User: The target is the host attachment protein from Ferrovibrio.

Target sequence: MAIPLPSPTWILVADASQARVFELRSLAGPLAAVPDFTMTAEDTHGFSRDLKSDRPGRAFASSDNRRAAVEPRHDPHQLAKDRFAEAIAERLNHACGEKRFVQLVVIAPPRLLGALRQDFAAAVRDIIAVEINKDLVKANQADILDHVKTALAPAG

Starting nanobody, numbered sequentially: EVQLVESGGGLVQPGGSLRLSCAASGFTFSDHHMSWVRQAPGKGLEWIGRILRSGITNYNPSLKSLVTISRDNSKNTLYLQMNSLRAEDTATYYCARHGNERREGDIIYYYYIDYWGQGTTVTVSS

Co-folded model of the target and the binder:
């Protein structure tokens, strides 16, 4: 029995510097860009210390206990990444409240995924169908769709 | 073992209403998102909507005004209320459970259907 796609499904493709969102209404495609969700991290310019920030406790925040994080003062590059994740999540939380999508696929590197999970509202977290731990921000839409189709139609 | 048993199907006249039930057993019902899916004769599956464990509902936009999904965790029962039924709503209606988180390599699966009910048939006779 073929599994029907909840429609519309949104696909967030992000890394530390860019985010794009696509809408998928059928597993055959096509992906349609959601124009108001192309985002860049404006604070990444000139930073050289982004690899030194370490917040091990942020990987899986409890949904019940999440607060707006007070950023550590050690590393402005990590602060910029945390702000970008918050901006992405705020936009998607709002769109979810407006019922613009009924399912979410998140494609992002592990550290950004962790930050996004902490910042997504429970309503968004509960409709994330798949997380793909890859940086596909520069991939073309056909490659993104292939990853999404494989993840949403598992073998068994 | 996990079981999902739909009931409440049958013959209904156009314009009528019908409430389907899905009795769940063999798992902690309140921990799972649930979906309703239908299949008209000779056609593919159509997703109707889902209800999250939090109680939030998401509907197929083409059906949103016609259906209501609810759950009663104290009775381990999922419901589908259908109103203003039309001949094209004739279908087998399936209850479906979403699985728990699992990881396979770089992919984490949070939302996938892992059990299907046997279905209950609704016939809308014009």
């Amino acid at each position: 029995m073929a599994i029907p796609l909840p429609s519309p499904t949104w696909i967030l493709v992000a890394d530390a510097s860019q985010a794009r969102v696509f809408e998928l209404r059928s597993l055959a495609g096509p992906l349609a860009a959601v124009p108001d969700f192309t985002m860049t991290a404006e604070d990444t310019h000139g930073f050289s210390r982004d690899l030194k920030s370490d917040r091990p406790g942020r990987a899986f925040a409890s949904s019940d206990n999440r607060r707006a994080a007070v950023e550590p003062r050690h590393d402005p590059h990590q602060l910029a990444k945390d702000r970008f994740a918050e901006a992405i999540a705020e936009r998607l939380n709002h769109a979810c409240g407006e019922k613009r999508f009924v399912q979410l696929v998140v494609i992002a590197p592990p550290r950004l995924l962790g930050a996004l999970r902490q910042d997504f509202a429970a309503a968004v977290r509960d409709i994330i169908a798949v997380e793909i731990n890859k940086d596909l921000v520069k991939a073309n839409q056909a490659d993104i769709l292939d990853h999404v189709k494989t993840a949403l139609a598992p073998a068994g | 073992e996990v079981q999902l048993v739909e009931s409440g199907g049958g013959l209904v006249q156009p314009g009528g209403s019908l409430r389907l039930s899905c009795a769940a057993s063999g798992f902690t019902f309140s921990d799972h998102h649930m979906s309703w899916v239908r299949q008209a004769p000779g056609k593919g599956l159509e997703w109707i909507g889902r209800i999250l464990r939090s109680g939030i509902t998401n509907y197929n936009p083409s059906l949103k005004s016609l259906v209501t999904i609810s759950r009663d965790n104290s009775k381990n029962t999922l419901y589908l209320q259908m109103n203003s039924l039309r001949a094209e709503d004739t279908a087998t209606y399936y209850c479906a459970r979403h699985g728990n988180e699992r990881r396979e390599g770089d992919i984490i699966y949070y939302y996938y259907i892992d059990y299907w009910g046997q279905g209950t048939t609704v016939t809308v006779s014009s």

Advisor: All structures and binding changes here are computed rather than measured, reflecting how a structure prediction model rates each variant's interface.

User: What does R53S/Y109V/Y111H do? In the binder's CDR2, R53 grazes target D126. In CDR3, Y109 rests on target A151, while Y111 contacts target I128 and A129 and pairs backbones with A129.

Advisor: This candidate comes out ahead in the prediction and becomes the working design. S53 has no stable contact, and V109 meets target V130. H111 keeps the pairing, touches target I127 and hydrogen-bonds to the D126 backbone. Binder R102 also gains a bond to the target's A153 backbone. Smaller CDR3 side chains may fit better, but no mutation can be credited alone.

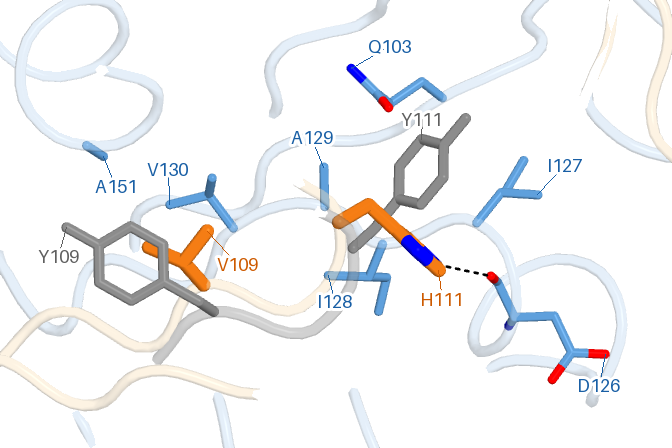
Y111H and Y109V near target D126, A129, V130 and A151, with old side chains gray, new ones orange and target residues blue. Throughout, dashed lines are the polar contacts of just the one model drawn; the text counts only contacts that most of the models share.

User: What about N58M/R102E? N58 in CDR2 brushes target V102 and I127, while R102 bonds to the backbone of target A151 and A153 and touches A155.

Advisor: It is far inferior by the score. M58 lies against target D126 and I127, and binder Y112 reaches target P154, but E102 disengages and binder H111 loses its backbone pairing. Glutamate cannot donate arginine's hydrogen bonds, which may contribute.

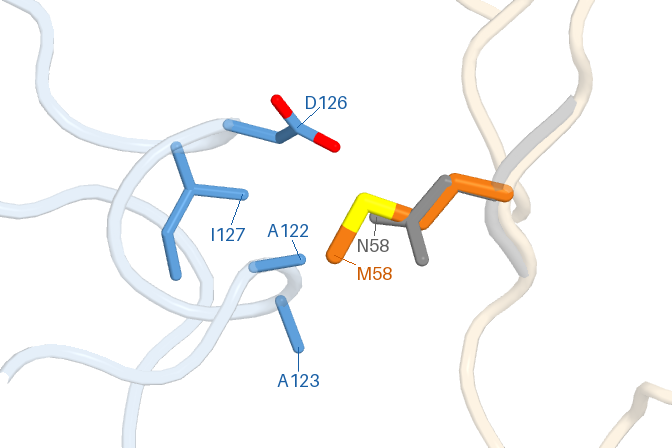
N58M near target D126 and I127, with the old binder overlaid on the new pose.

User: And R50K? R50 in CDR2 hydrogen-bonds to target Q103 and the V102 backbone.

Advisor: This is expected to reduce affinity sharply. K50 only skims target V102 and I127, and binder P61, D106 and H111 each lose an interaction. Since the charge is unchanged, arginine's reach and branched hydrogen-bonding group probably matter.

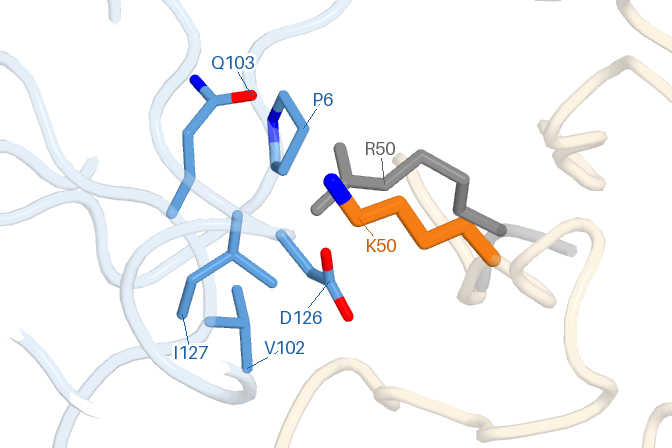
R50K beside target V102, Q103 and I127.

User: How does N58L/Y110R/I113T fare? N58 has only light contact. In CDR3, I113 touches target P4, while Y110 lies along target I128, A129 and E131, pairing backbones with A129 and hydrogen-bonding to E131.

Advisor: It comes out behind in the prediction. L58 remains peripheral, and T113 grazes target I3. R110 forms a salt bridge with target E131 but sits near target R117, whose positive charge may offset the benefit. Binder R50, P61 and R102 also lose interactions, so the cause is uncertain.

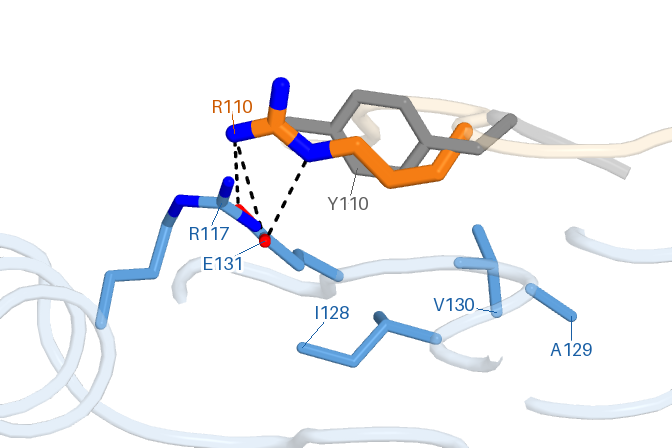
Y110R with target R117, I128 and E131.

User: What happens with I107V/V109H/Y110F? I107 in CDR3 sits against target I132 and A151, V109 against target V130, and Y110 bonds to target E131.

Advisor: The candidate is inferior by the score. V107 keeps both partners, and F110 retains the packing without the E131 bond. H109 leaves target V130 to bond with the A151 backbone, while binder R102 loses its bond to target A153. That rearrangement may be the cost, though it is not isolated.

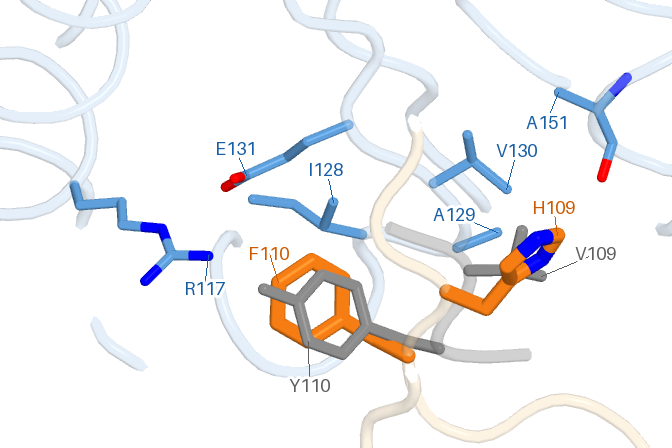
Y110F and V109H near target V130, E131 and A151.

User: And I107V/Y110L, at those same contacts with target I132, A151 and E131?

Advisor: Predicted affinity is about unchanged, so the working design stays. V107 holds its contacts, and L110 keeps the backbone pairing and touches target I128 and E131. The tyrosine's hydrogen bond appears dispensable here.

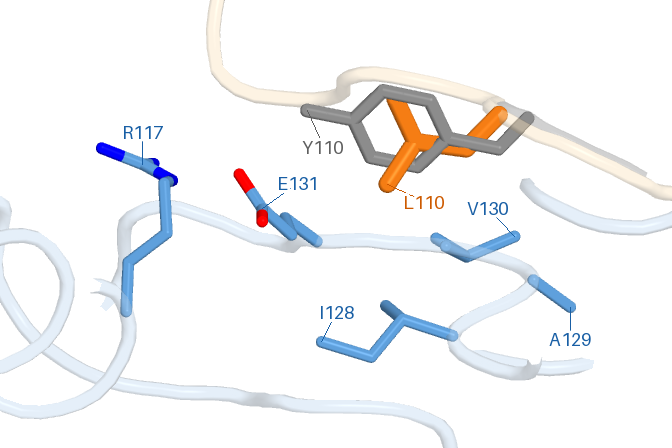
Y110L beside target I128, A129 and E131.

User: What of L52R/D106W/Y110I? L52 in CDR2 leans on target D126. D106 in CDR3 pairs backbones with target N133 and touches N133 and K134, and Y110 covers target I128, A129 and E131.

Advisor: These mutations are expected to reduce affinity. R52 adds a bond to the target's D126 backbone, and W106 and I110 preserve their backbone pairing. However, binder R102 loses its bond to target A153, and binder V109 leaves target V130. CDR3 may be seated less well.

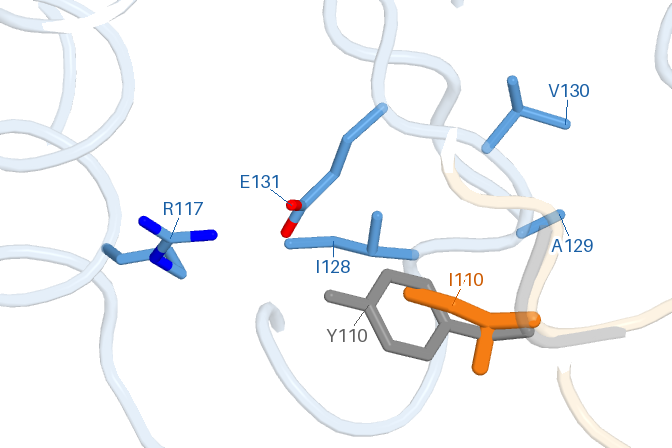
Y110I near target I128, A129 and E131.

User: How about R50K/I107V? R50 bonds to target V102 and Q103, and I107 contacts target I132 and A151.

Advisor: The prediction puts it far behind. V107 keeps its partners, but K50 merely brushes target D126 and I127, and binder H111 loses its hold on target I127 and A129. Lysine is the likely cause, since R50K alone does similar harm.

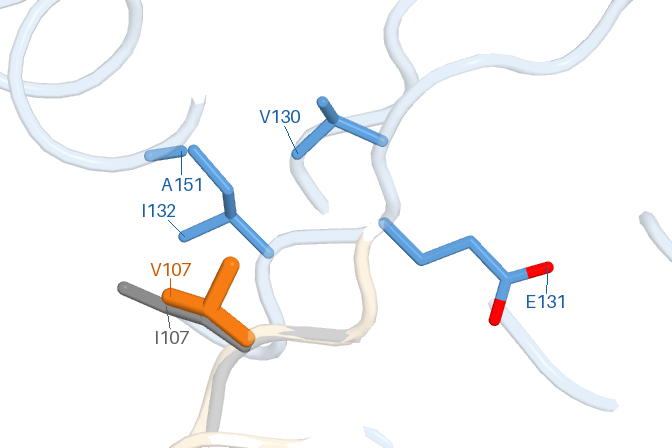
I107V beside target I132 and A151.

User: What does D106S/I107L/I113R give? The old residues touch target N133 and K134, I132 and A151, and P4, respectively.

Advisor: By the score, it is inferior. S106 still pairs with target N133 but loses K134, L107 keeps its contacts, and R113 bonds to the target's P4 backbone. Binder R102 again loses its bond to target A153. The losses may outweigh the new bond, but the mutations cannot be separated.

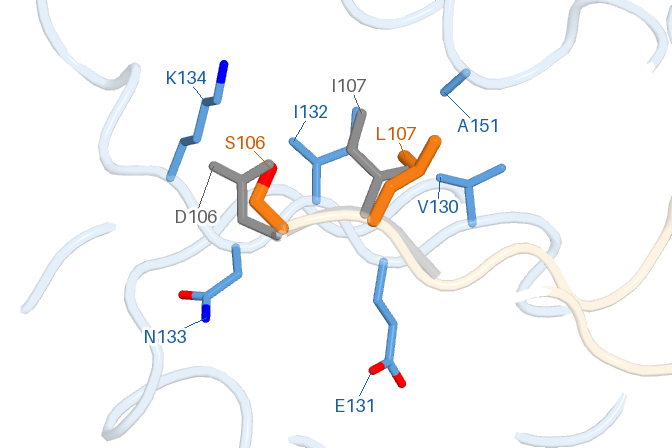
D106S and I107L with target I132, N133, K134 and A151.

User: And H111W? H111 bonds to the target's backbone at D126 and A129 and rests against I127 and A129.

Advisor: It comes out about level in the prediction and is not carried forward. W111 keeps both bonds but no longer touches target I127. Binder R50 loses its bond to target V102, and binder L52 leaves target D126. The site seems to accept a larger ring without benefiting.

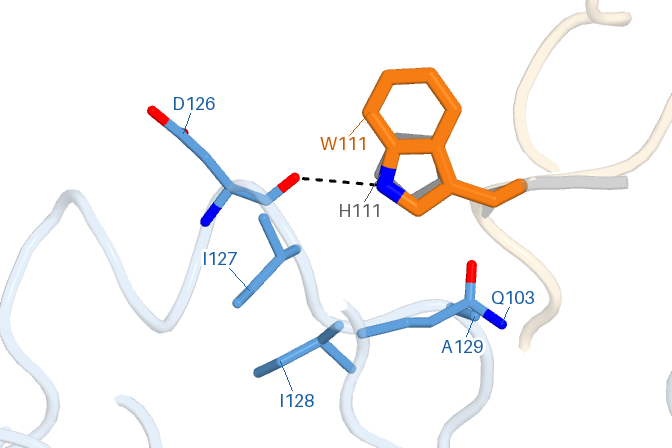
H111W near target D126, I127 and A129.

User: What if R50L replaces the arginine that bonds to target V102 and Q103?

Advisor: Affinity is expected to fall. L50 finds no lasting contact, probably because leucine is too short and its side chain cannot hydrogen-bond.

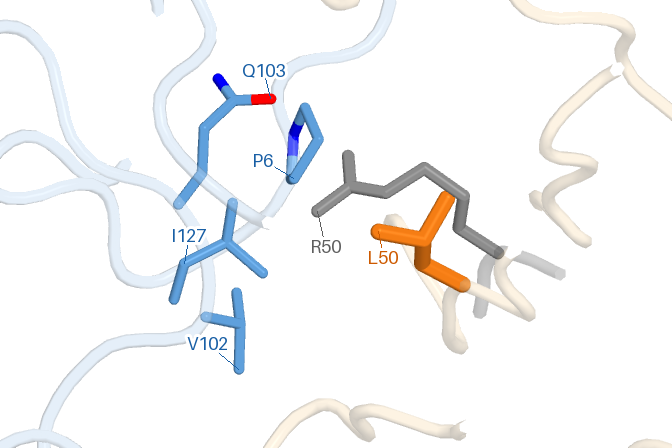
R50L with target V102 and Q103.

User: How does L52K/V109I compare? L52 touches target D126, and V109 touches target V130.

Advisor: It comes out far behind in the prediction. K52 forms a salt bridge with target D126, I109 still meets target V130, and binder R50 loses its bond to target V102. H111W loses that bond without penalty, so the contacts do not explain this drop.

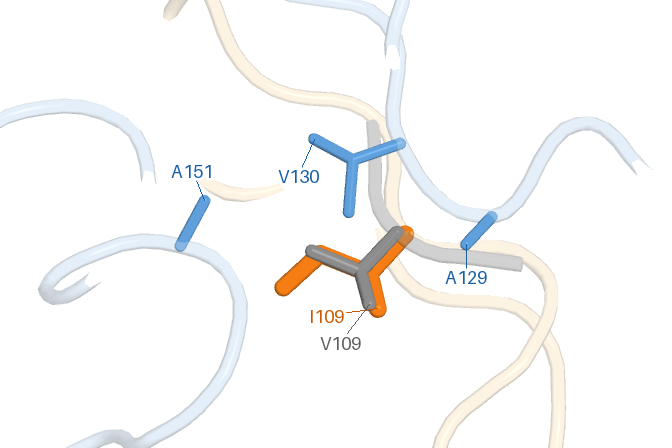
V109I beside target A129, V130 and A151.

User: Does R50N change things, putting an amide where arginine bonds to target V102 and Q103?

Advisor: It is inferior to the working design by the score. N50 makes no persistent contact, binder P61 leaves target V102, and binder H111 loses target D126 and I127. Polarity without reach appears insufficient.

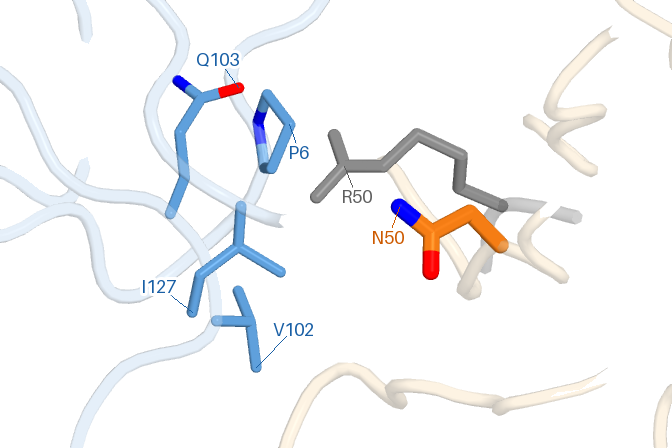
R50N near target V102, Q103 and I127.

User: And R50L/H111E? R50 holds target V102 and Q103, while H111 engages target D126, I127 and A129.

Advisor: A large reduction in affinity is expected. L50 is disengaged, and E111 keeps only target A129. The drop exceeds that of R50L alone, suggesting a further cost from removing the ring or placing a negative charge near target D126.

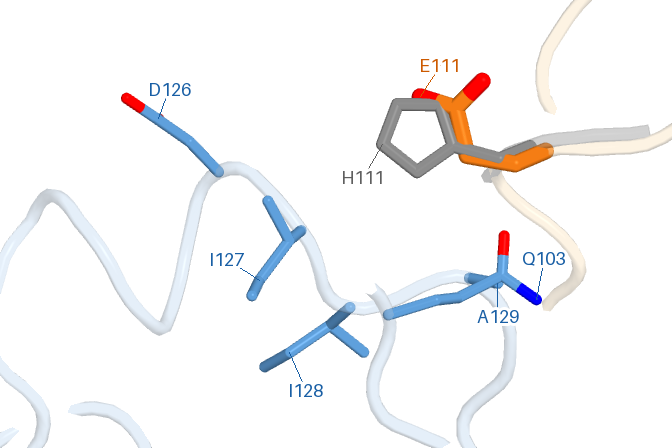
H111E with target D126, I127 and A129.

User: What about I108T? I108 in CDR3 contacts target E131 only through a hydrogen bond between their backbones.

Advisor: This candidate is superior by the score and becomes the working design. T108 makes the same bond, so the contacts offer no explanation. Threonine may preserve the extended backbone while suiting an exposed position better.

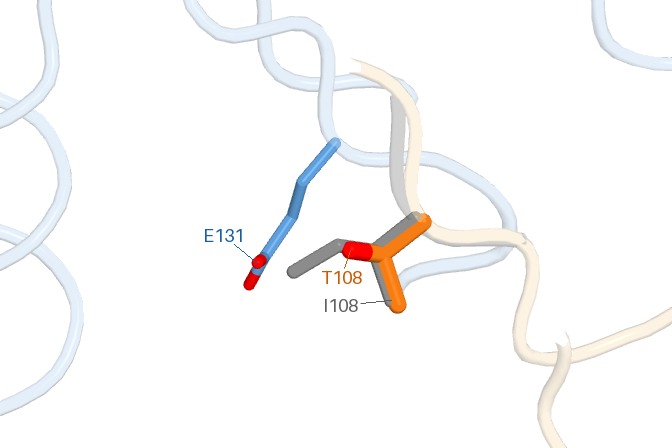
I108T beside target E131.

User: What does I56T/H111F do on that background? I56 in CDR2 grazes target D126. H111 bonds to the backbone of target D126 and A129 and touches I127 and A129.

Advisor: It is expected to enhance affinity and is carried forward. T56 still only grazes target D126. F111 gives up the D126 bond but keeps the A129 pairing and spreads across target D126 through A129. Binder R102 gains contact with target A155, while binder R50 loses its bond to target V102 and binder W116 leaves target M1. Broader packing by phenylalanine is a plausible reason, though T56 may contribute.

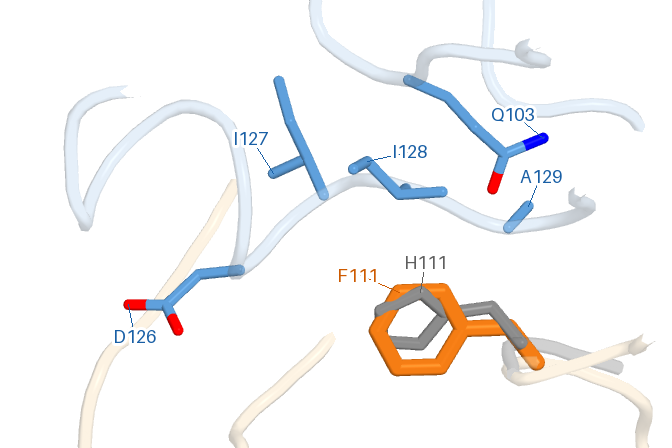
H111F near target D126, I127, I128 and A129.

User: Which design is best overall?

Advisor: The one carrying R53S/I56T/I108T/V109 in place of Y109, together with Y111F, comes out far ahead of the start and has a confidently predicted interface.

Its sequence: EVQLVESGGGLVQPGGSLRLSCAASGFTFSDHHMSWVRQAPGKGLEWIGRILSSGTTNYNPSLKSLVTISRDNSKNTLYLQMNSLRAEDTATYYCARHGNERREGDITVYFYIDYWGQGTTVTVSS

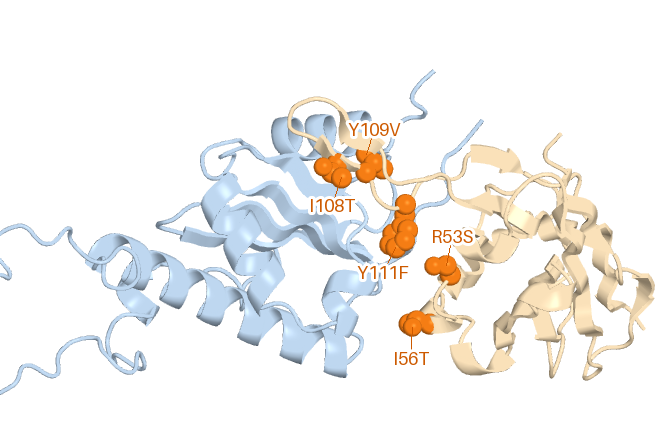
The whole final complex, with the target pale blue, the binder pale orange and side chains that differ from the start as orange spheres.

User: What does this target want from a binder?

Advisor: The predictions favor a CDR3 that runs alongside the target's strand, with binder positions 106, 108, 110 and 111 pairing backbones with target N133, E131 and A129. Along it, they favor a branched hydrophobic residue at 107, threonine at 108, valine at 109 and a ring at 111, with phenylalanine in the best design. Tyrosine or leucine appears acceptable at 110.

Elsewhere, they favor binder R50 reaching target Q103, L52 against target D126, and R102 near target A155. Framework residues V37, L45, W47, P61 and W116 supply a hydrophobic surface for target P4, P6, P8 and V102.

The clearest change to avoid is replacing binder R50, even with lysine. Glutamate at 102 or 111 and positive charge at 52, 110 or 113 also look unfavorable, though each appears only alongside other mutations. A new salt bridge is no guarantee of better predicted binding.